The target is a bacterial rubrerythrin diiron-binding domain-containing protein.

Target sequence: MGVWYSSWKRFPERRMIFGRRERMFSIREILALAVKLEKNGERFYREAESRFKEPSLLSLLRWLADEELRHMDWFEHKRSEMKPAGEERDLEKIGDELLRDILGDQTFSLQEVDLSTIRDQVSLVDVAVEFESDTVLFYEMLLTLVDDKQTTDKLSEIIAEENNHIRSLRTFRTDSSGRSS

Starting minibinder: NEEVEVLEELLEEMEEHVKKVGKRSDKYKEAVIKVLEIIEKLLEFILEESPEDAEETKDLIKYARKLIKEAKSN

The predicted pose of the binder on its target:
Amino acid sequence: MGVWYSSWKRFPERRMIFGRRERMFSIREILALAVKLEKNGERFYREAESRFKEPSLLSLLRWLADEELRHMDWFEHKRSEMKPAGEERDLEKIGDELLRDILGDQTFSLQEVDLSTIRDQVSLVDVAVEFESDTVLFYEMLLTLVDDKQTTDKLSEIIAEENNHIRSLRTFRTDSSGRSS
Amino acid sequence: NEEVEVLEELLEEMEEHVKKVGKRSDKYKEAVIKVLEIIEKLLEFILEESPEDAEETKDLIKYARKLIKEAKSN
Repeated sequence: MGVWYSSWKRFPERRMIFGRRERMFSIREILALAVKLEKNGERFYREAESRFKEPSLLSLLRWLADEELRHMDWFEHKRSEMKPAGEERDLEKIGDELLRDILGDQTFSLQEVDLSTIRDQVSLVDVAVEFESDTVLFYEMLLTLVDDKQTTDKLSEIIAEENNHIRSLRTFRTDSSGRSS
Repeated sequence: NEEVEVLEELLEEMEEHVKKVGKRSDKYKEAVIKVLEIIEKLLEFILEESPEDAEETKDLIKYARKLIKEAKSN
């Protein structure tokens, strides 16, 4: 006698119908958030280039900045191919406005990272690893909001690349620091 | 209501992110809270527009608020 409502709670496969989340969150707005995140990442690495002089670190930072720019370019290109905003359902309009107002403003920004407080290469690399790790988690959150297959496939690819960035940063940190004794 | 079911699914996925905020930057924590606030506000809109789902929607609003409180306290 009420058992049927309880059994619905754990049937995620029934809820995985593609396009369901676009009823509330347009792919266009998700792509705008991704562009902003990648642009902030590129800015961070470019600014770090200006503050440190070790050639191997500069090469790594430049490579990371170029990777962020490449990600940004894909998201921007995908966004530019989509139809202009048309008539939206009321719920989709509200969801998009909330995304724009809450997440798109300053929520996931490195602008508050003060590079002048970073004293050395180890500290810079640790901040970069934290940024890349948080970017992975943020993109995993964006995957919850989107069910467009091309976009989810690309987000998953970029997440894997961000994890490779983390490994590169950690390898640099270990090699540069050596086994200090 | 299909939108309510989607939002419940989103809240369950977001709970995994809430578990991680204490180990991450304040920026990540803020992002998690803001996504939860979006979900809460969408549920509030649905509650006002679809009274036939009111009980489930109210329960999900309470769940969203619980997750926000947990994220802020971590």

All structures and outcomes here are computed predictions rather than measurements, and real binding may differ.

Q: Binder Lys27, on helix 2, hydrogen-bonds to the backbone of target Ser109 and touches Leu110. What does K27F do?

A: It is predicted to strengthen binding, and this mutant becomes the reference, the design that later ones build on and are compared with. Phe27 lies against target Leu37, Phe108, Asp134 and Phe138. Burying a ring among these mostly nonpolar residues probably outweighs the lost hydrogen bond.

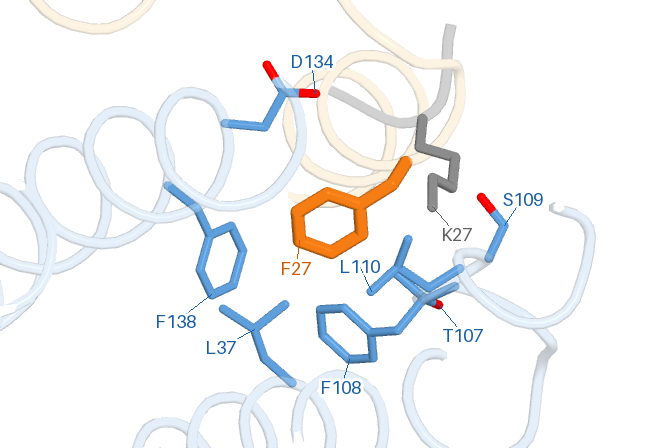
K27F near target Leu37, Phe108 and Phe138, with the old side chain gray, the new one orange and target residues blue. Dashes in these pictures mark polar contacts in a single prediction; a bond that most other predictions lack is treated as absent in the text.

Q: Binder Met14, on helix 1, touches target Met141, while binder Leu42, on helix 2, meets target Phe25, Leu91 and Ile94. What about M14P/L42W?

A: Predicted affinity falls sharply, and the reference stands. The model cannot place this binder with any certainty. Proline may break the helix and tryptophan may be too bulky, but their effects cannot be separated.

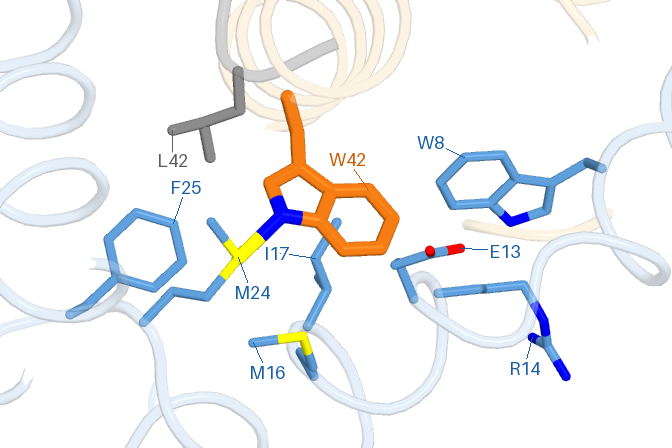
L42W, shown with target Trp8, Met24 and Phe25.

Q: Binder Glu3, early in helix 1, rests on target Met24 and Leu91, and binder Phe45, on helix 2, on target Asp90, Leu91 and Ile94. How does E3D/F45Y fare?

A: Predicted binding is improved, and both mutations carry forward. Each keeps its neighbors, while Asp3 adds salt bridges to target Arg23 and Arg89 and Tyr45 hydrogen-bonds to target Asp90. Either polar addition could account for the gain.

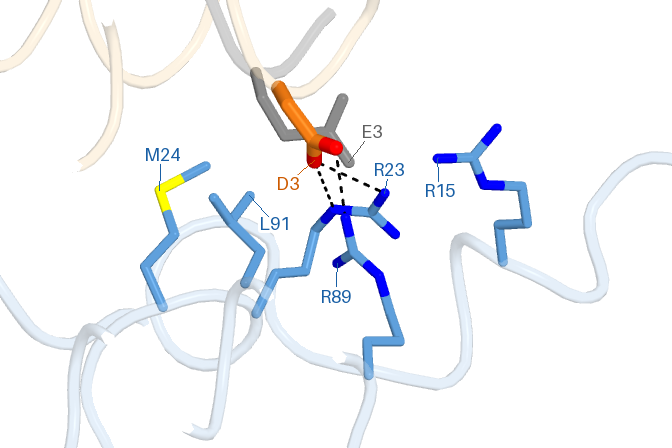
E3D beside target Arg23, Met24, Arg89 and Leu91.

Q: Binder His17, on helix 1, contacts target Glu140 and Met141. On helix 2, Ile38 sits among target Phe25, Leu98, Leu99 and Ile102. What follows from H17Y/I38M?

A: The mutant is less likely to bind, by the model, and is dropped. Tyr17 bonds to the backbone of target Glu140, but binder Lys20 loses its salt bridge to that residue. Met38 trades target Ile102 for Leu145. The cost may lie in the lost charge pair or in methionine's greater flexibility.

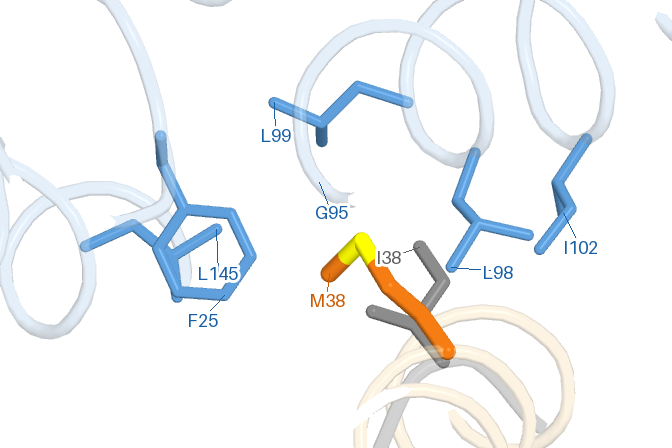
I38M among target Phe25, Leu98, Ile102 and Leu145.

Q: Return to binder Met14, against target Met141. What happens with M14L?

A: Predicted binding is essentially unchanged, so Met14 stays. Leucine touches the same target methionine, suggesting that either nonpolar, helix-friendly side chain can serve.

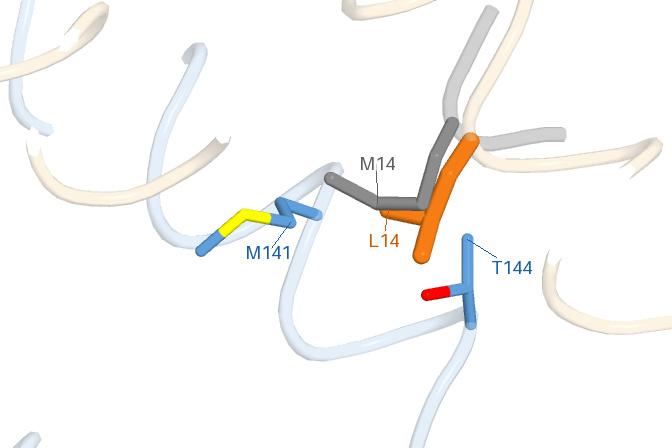
M14L with target Met141 and Thr144.

Q: In the reference, binder Phe27 contacts target Leu37, Thr107, Phe108 and Phe138. How does F27I compare?

A: It is predicted to weaken binding greatly, and Phe27 remains. Isoleucine leaves those partners and touches only target Leu110. Being hydrophobic is apparently not enough: a short, branched side chain lacks the ring's reach and broad face.

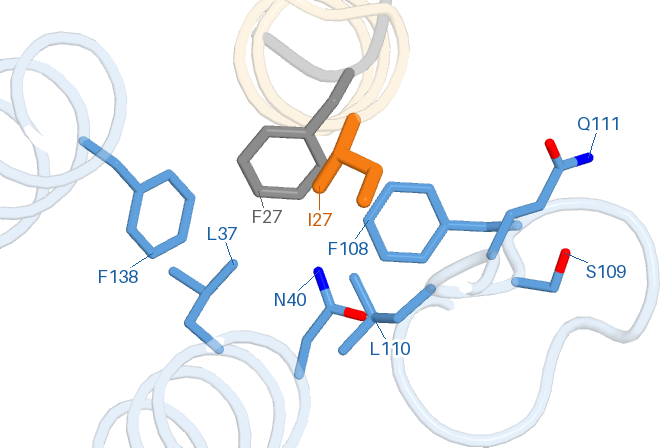
F27I near target Leu37, Phe108, Leu110 and Phe138.

Q: Binder Leu42 lies against target Met24, Phe25, Leu91 and Ile94. What do you expect from L42K?

A: Predicted affinity rises, giving a new reference. Lys42 still leans on target Phe25, Leu91 and Ile94, and it hydrogen-bonds to the backbone of Met24, Leu91, Glu92 and Ile94. Its carbon chain probably stands in for leucine while its charged tip satisfies carbonyl oxygens. A site lined with greasy side chains can still offer polar partners.

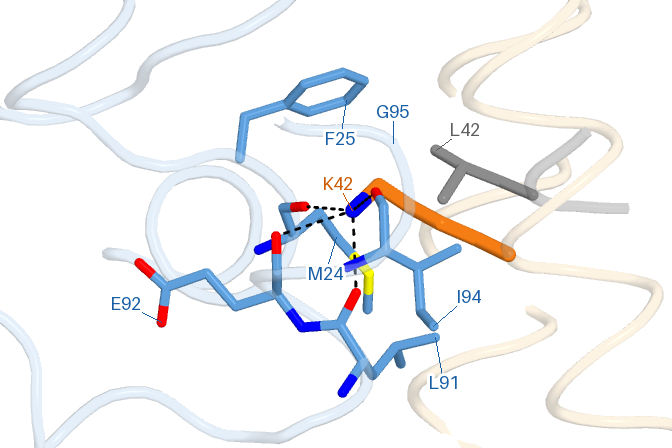
L42K among target Met24, Leu91, Glu92 and Ile94.

Q: On binder helix 2, Tyr28 touches target Leu137, while Lys34 forms a salt bridge and hydrogen bond with target Asp101 and rests on Ile102. Where does Y28T/K34W lead?

A: Predicted affinity stays about level, and neither mutation is kept. Thr28 hydrogen-bonds to target Asp134 and the Phe138 backbone, while Trp34 gives up target Asp101 and lies on Ile102 and Phe108. Gains and losses may cancel.

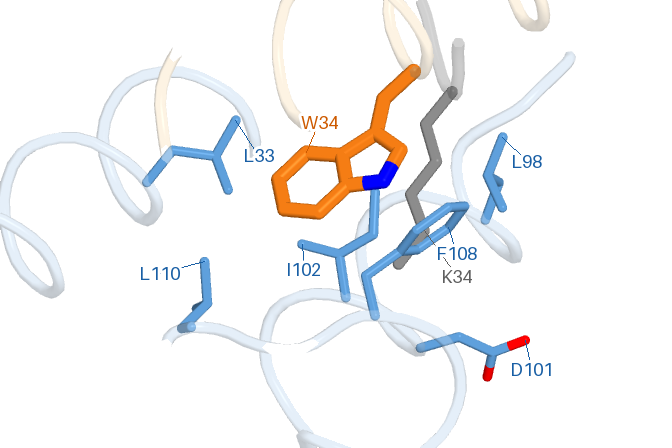
K34W beside target Asp101, Ile102 and Phe108.

Q: Binder Asp3 pairs with target Arg89 and contacts Met24 and Leu91. What is the effect of D3S?

A: Predicted binding is about the same, and the reference keeps Asp3. Serine loses the salt bridge and only grazes target Met24 and Leu91, so these contacts near the binder's end seem to contribute little.

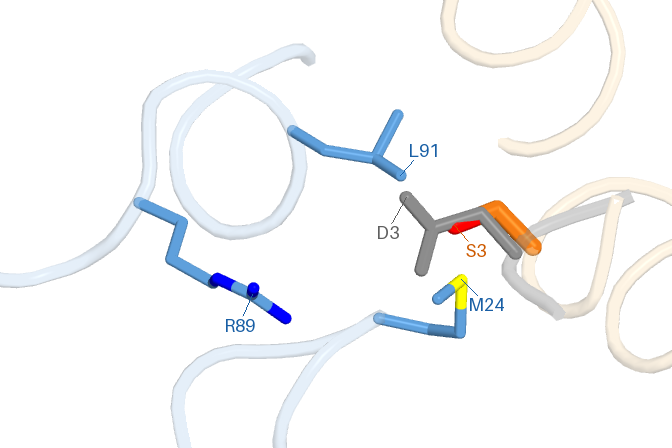
D3S with target Met24, Arg89 and Leu91.

Q: Binder Leu10, midway along helix 1, touches target Arg21, Met24 and Thr144. And L10Q?

A: It is predicted to destabilize the complex severely and is discarded. Glutamine merely brushes those residues, and binder Lys20 and Lys34 lose salt bridges. A polar amide is probably a poor substitute for leucine's snug nonpolar packing.

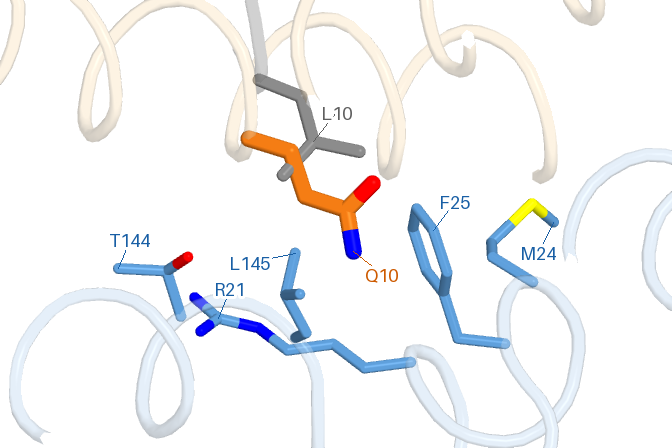
L10Q near target Arg21, Met24 and Thr144.

Q: One turn earlier, binder Leu7 contacts only target Met24. What does L7K bring?

A: Predicted binding is greatly reduced, so Leu7 stays. Lysine still touches target Met24, but the binder shifts, and its Glu2 and Asp3 lose salt bridges to target Arg20 and Arg89. Leucine may help seat this end of the helix.

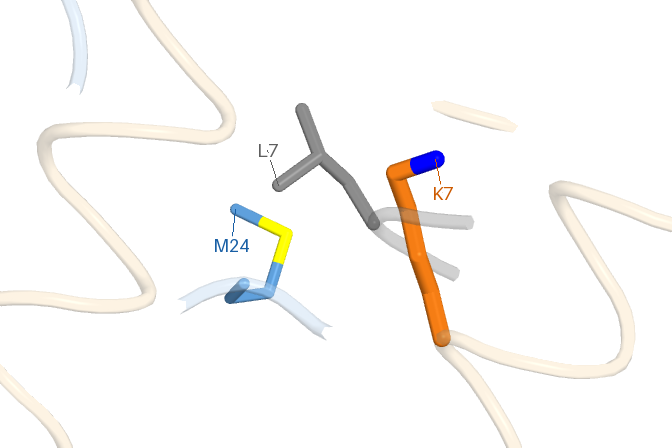
L7K beside target Met24.

Q: Binder His17 now contacts target Glu140 and Met141 and hydrogen-bonds to Thr144. Binder Phe27 meets target Leu103, Asp134 and Phe138. How does H17Y/F27L do?

A: By the model, it is far less likely to bind, and the reference holds. Tyr17 again bonds to the backbone of target Glu140 as binder Lys20 loses its salt bridge. Leu27 only skims target Ser109 and Glu112. The F27I result points to the missing ring, though Tyr17 may share the blame.

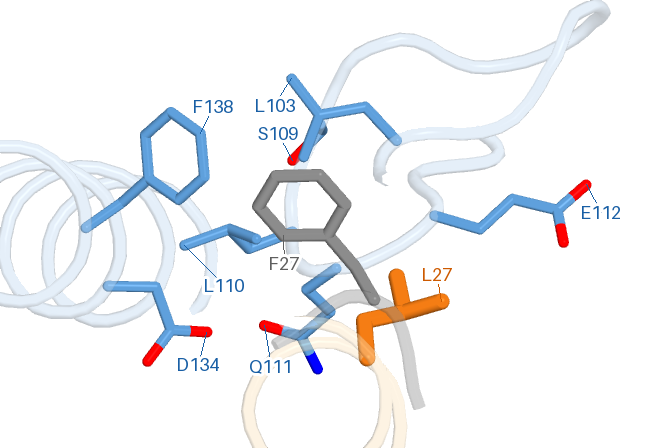
F27L with target Leu103, Ser109, Glu112 and Phe138.

Q: Binder Asp3 still meets target Met24, Arg89 and Leu91, and binder Tyr45 covers target Leu91 and Ile94. What comes of D3E/Y45N?

A: Predicted affinity falls steeply, and the pair is dropped. Glu3 retains only target Met24, and Asn45 finds no lasting partner. Since position 3 tolerates serine, losing the ring at 45 is the likelier cause, although it is not tested alone.

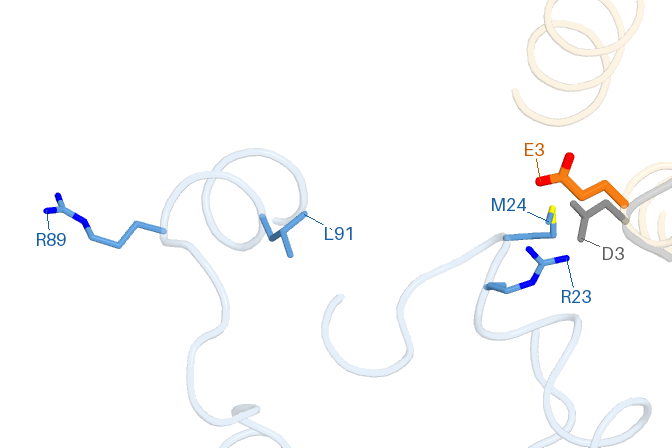
D3E near target Arg23, Met24, Arg89 and Leu91.

Q: Consider binder Leu7 on target Met24 again. What about L7Y?

A: It is predicted to weaken binding substantially and is not kept. Tyrosine adds a hydrogen bond to the backbone of target Met24, yet the binder moves and its Asp3 loses target Arg89 and Leu91. Both lysine and tyrosine are longer and polar at the tip, which suggests that this spot suits a compact nonpolar residue.

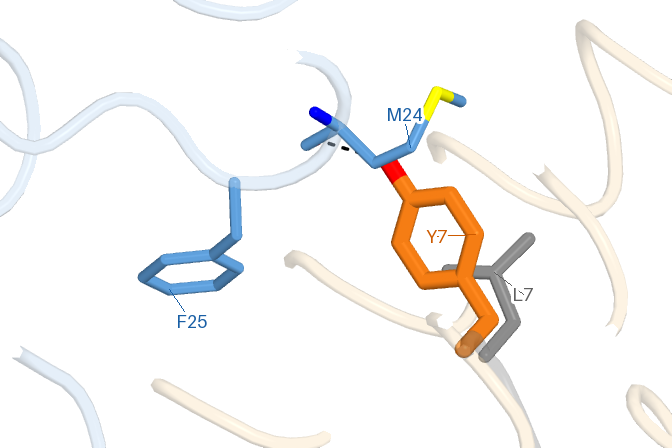
L7Y beside target Met24 and Phe25.

Q: Binder Asp26, in the loop before helix 2, makes no consistent contact with the target. What does D26G do?

A: It is predicted to stabilize the complex and becomes the reference. Glycine itself scarcely reaches target Asp134, but nearby contacts change. Binder Lys20 gains target Leu137, binder Arg24 pairs with target Glu130, and binder Phe27 regains target Leu37, although some contacts go, including the bond from binder Ser25 to target Asp134. Glycine may let the loop settle, or removing a negative charge near an acidic surface may help.

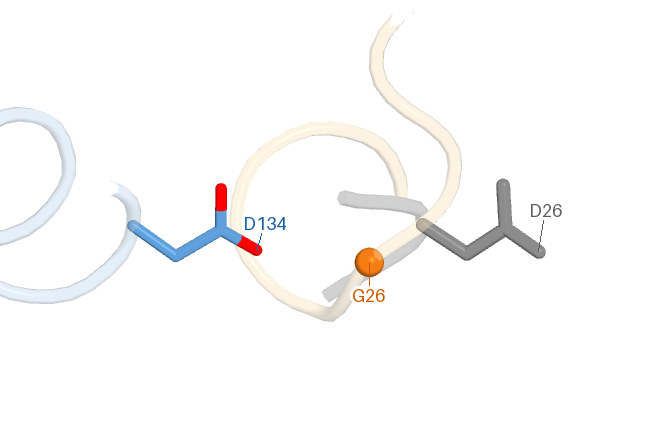
D26G near target Asp134, with the old binder laid onto the new pose.

Q: Binder Lys66, on helix 3, also has no regular partner on the target. How does K66T fare?

A: Predicted binding is effectively unchanged, and Lys66 stays. Threonine makes no stable contact either, presumably because this position lies outside the interface.

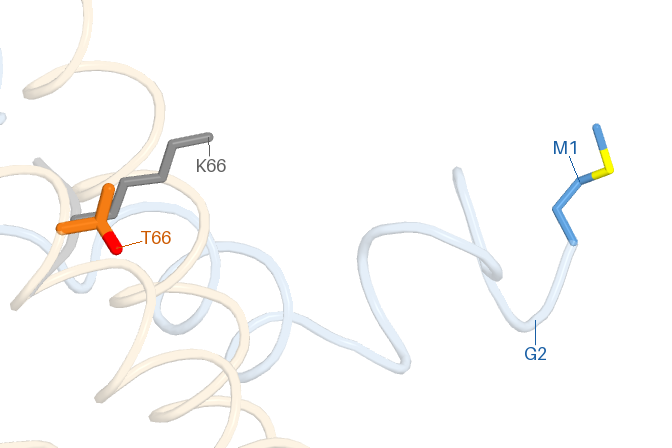
K66T, shown with target Met1 and Gly2.

The best design carries E3D/D26G/K27F/L42K/F45Y. It is predicted to bind far better than the start, and its interface is modelled with confidence.

Final sequence: NEDVEVLEELLEEMEEHVKKVGKRSGFYKEAVIKVLEIIEKKLEYILEESPEDAEETKDLIKYARKLIKEAKSN

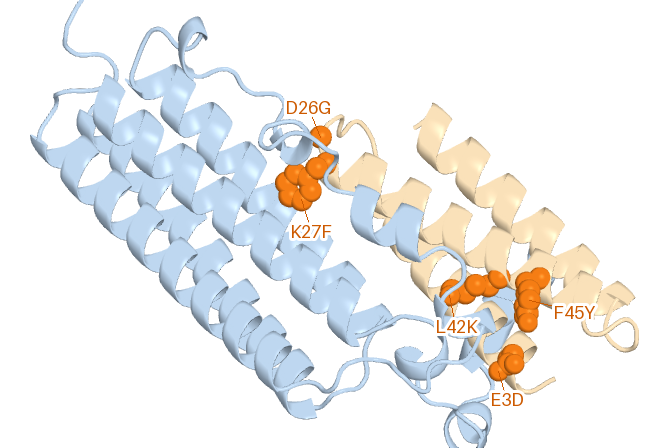
The final complex, with the target pale blue, the binder pale orange and side chains that differ from the start as orange spheres.

What, then, does this target want? The predictions favor a largely nonpolar face on two binder helices. Helix 2 does best with an aromatic ring at 27, reaching target Leu37 and Phe138, and lysine at 42, bonding to the target backbone around Met24 and Leu91. Paired mutations suggest, less firmly, keeping binder Ile38 and a ring at 45. Helix 1 favors leucines at 7 and 10 against target Met24, and accepts methionine or leucine at 14. In the connecting loop, glycine is preferred to aspartate at 26, while binder positions 3 and 66 appear more forgiving.

The predictions argue against smaller aliphatic residues at binder position 27 and polar-tipped ones at 7 or 10. They also disfavor M14P/L42W, D3E/Y45N and both pairs containing H17Y. A new hydrogen bond seems to help mainly when the packing around it survives.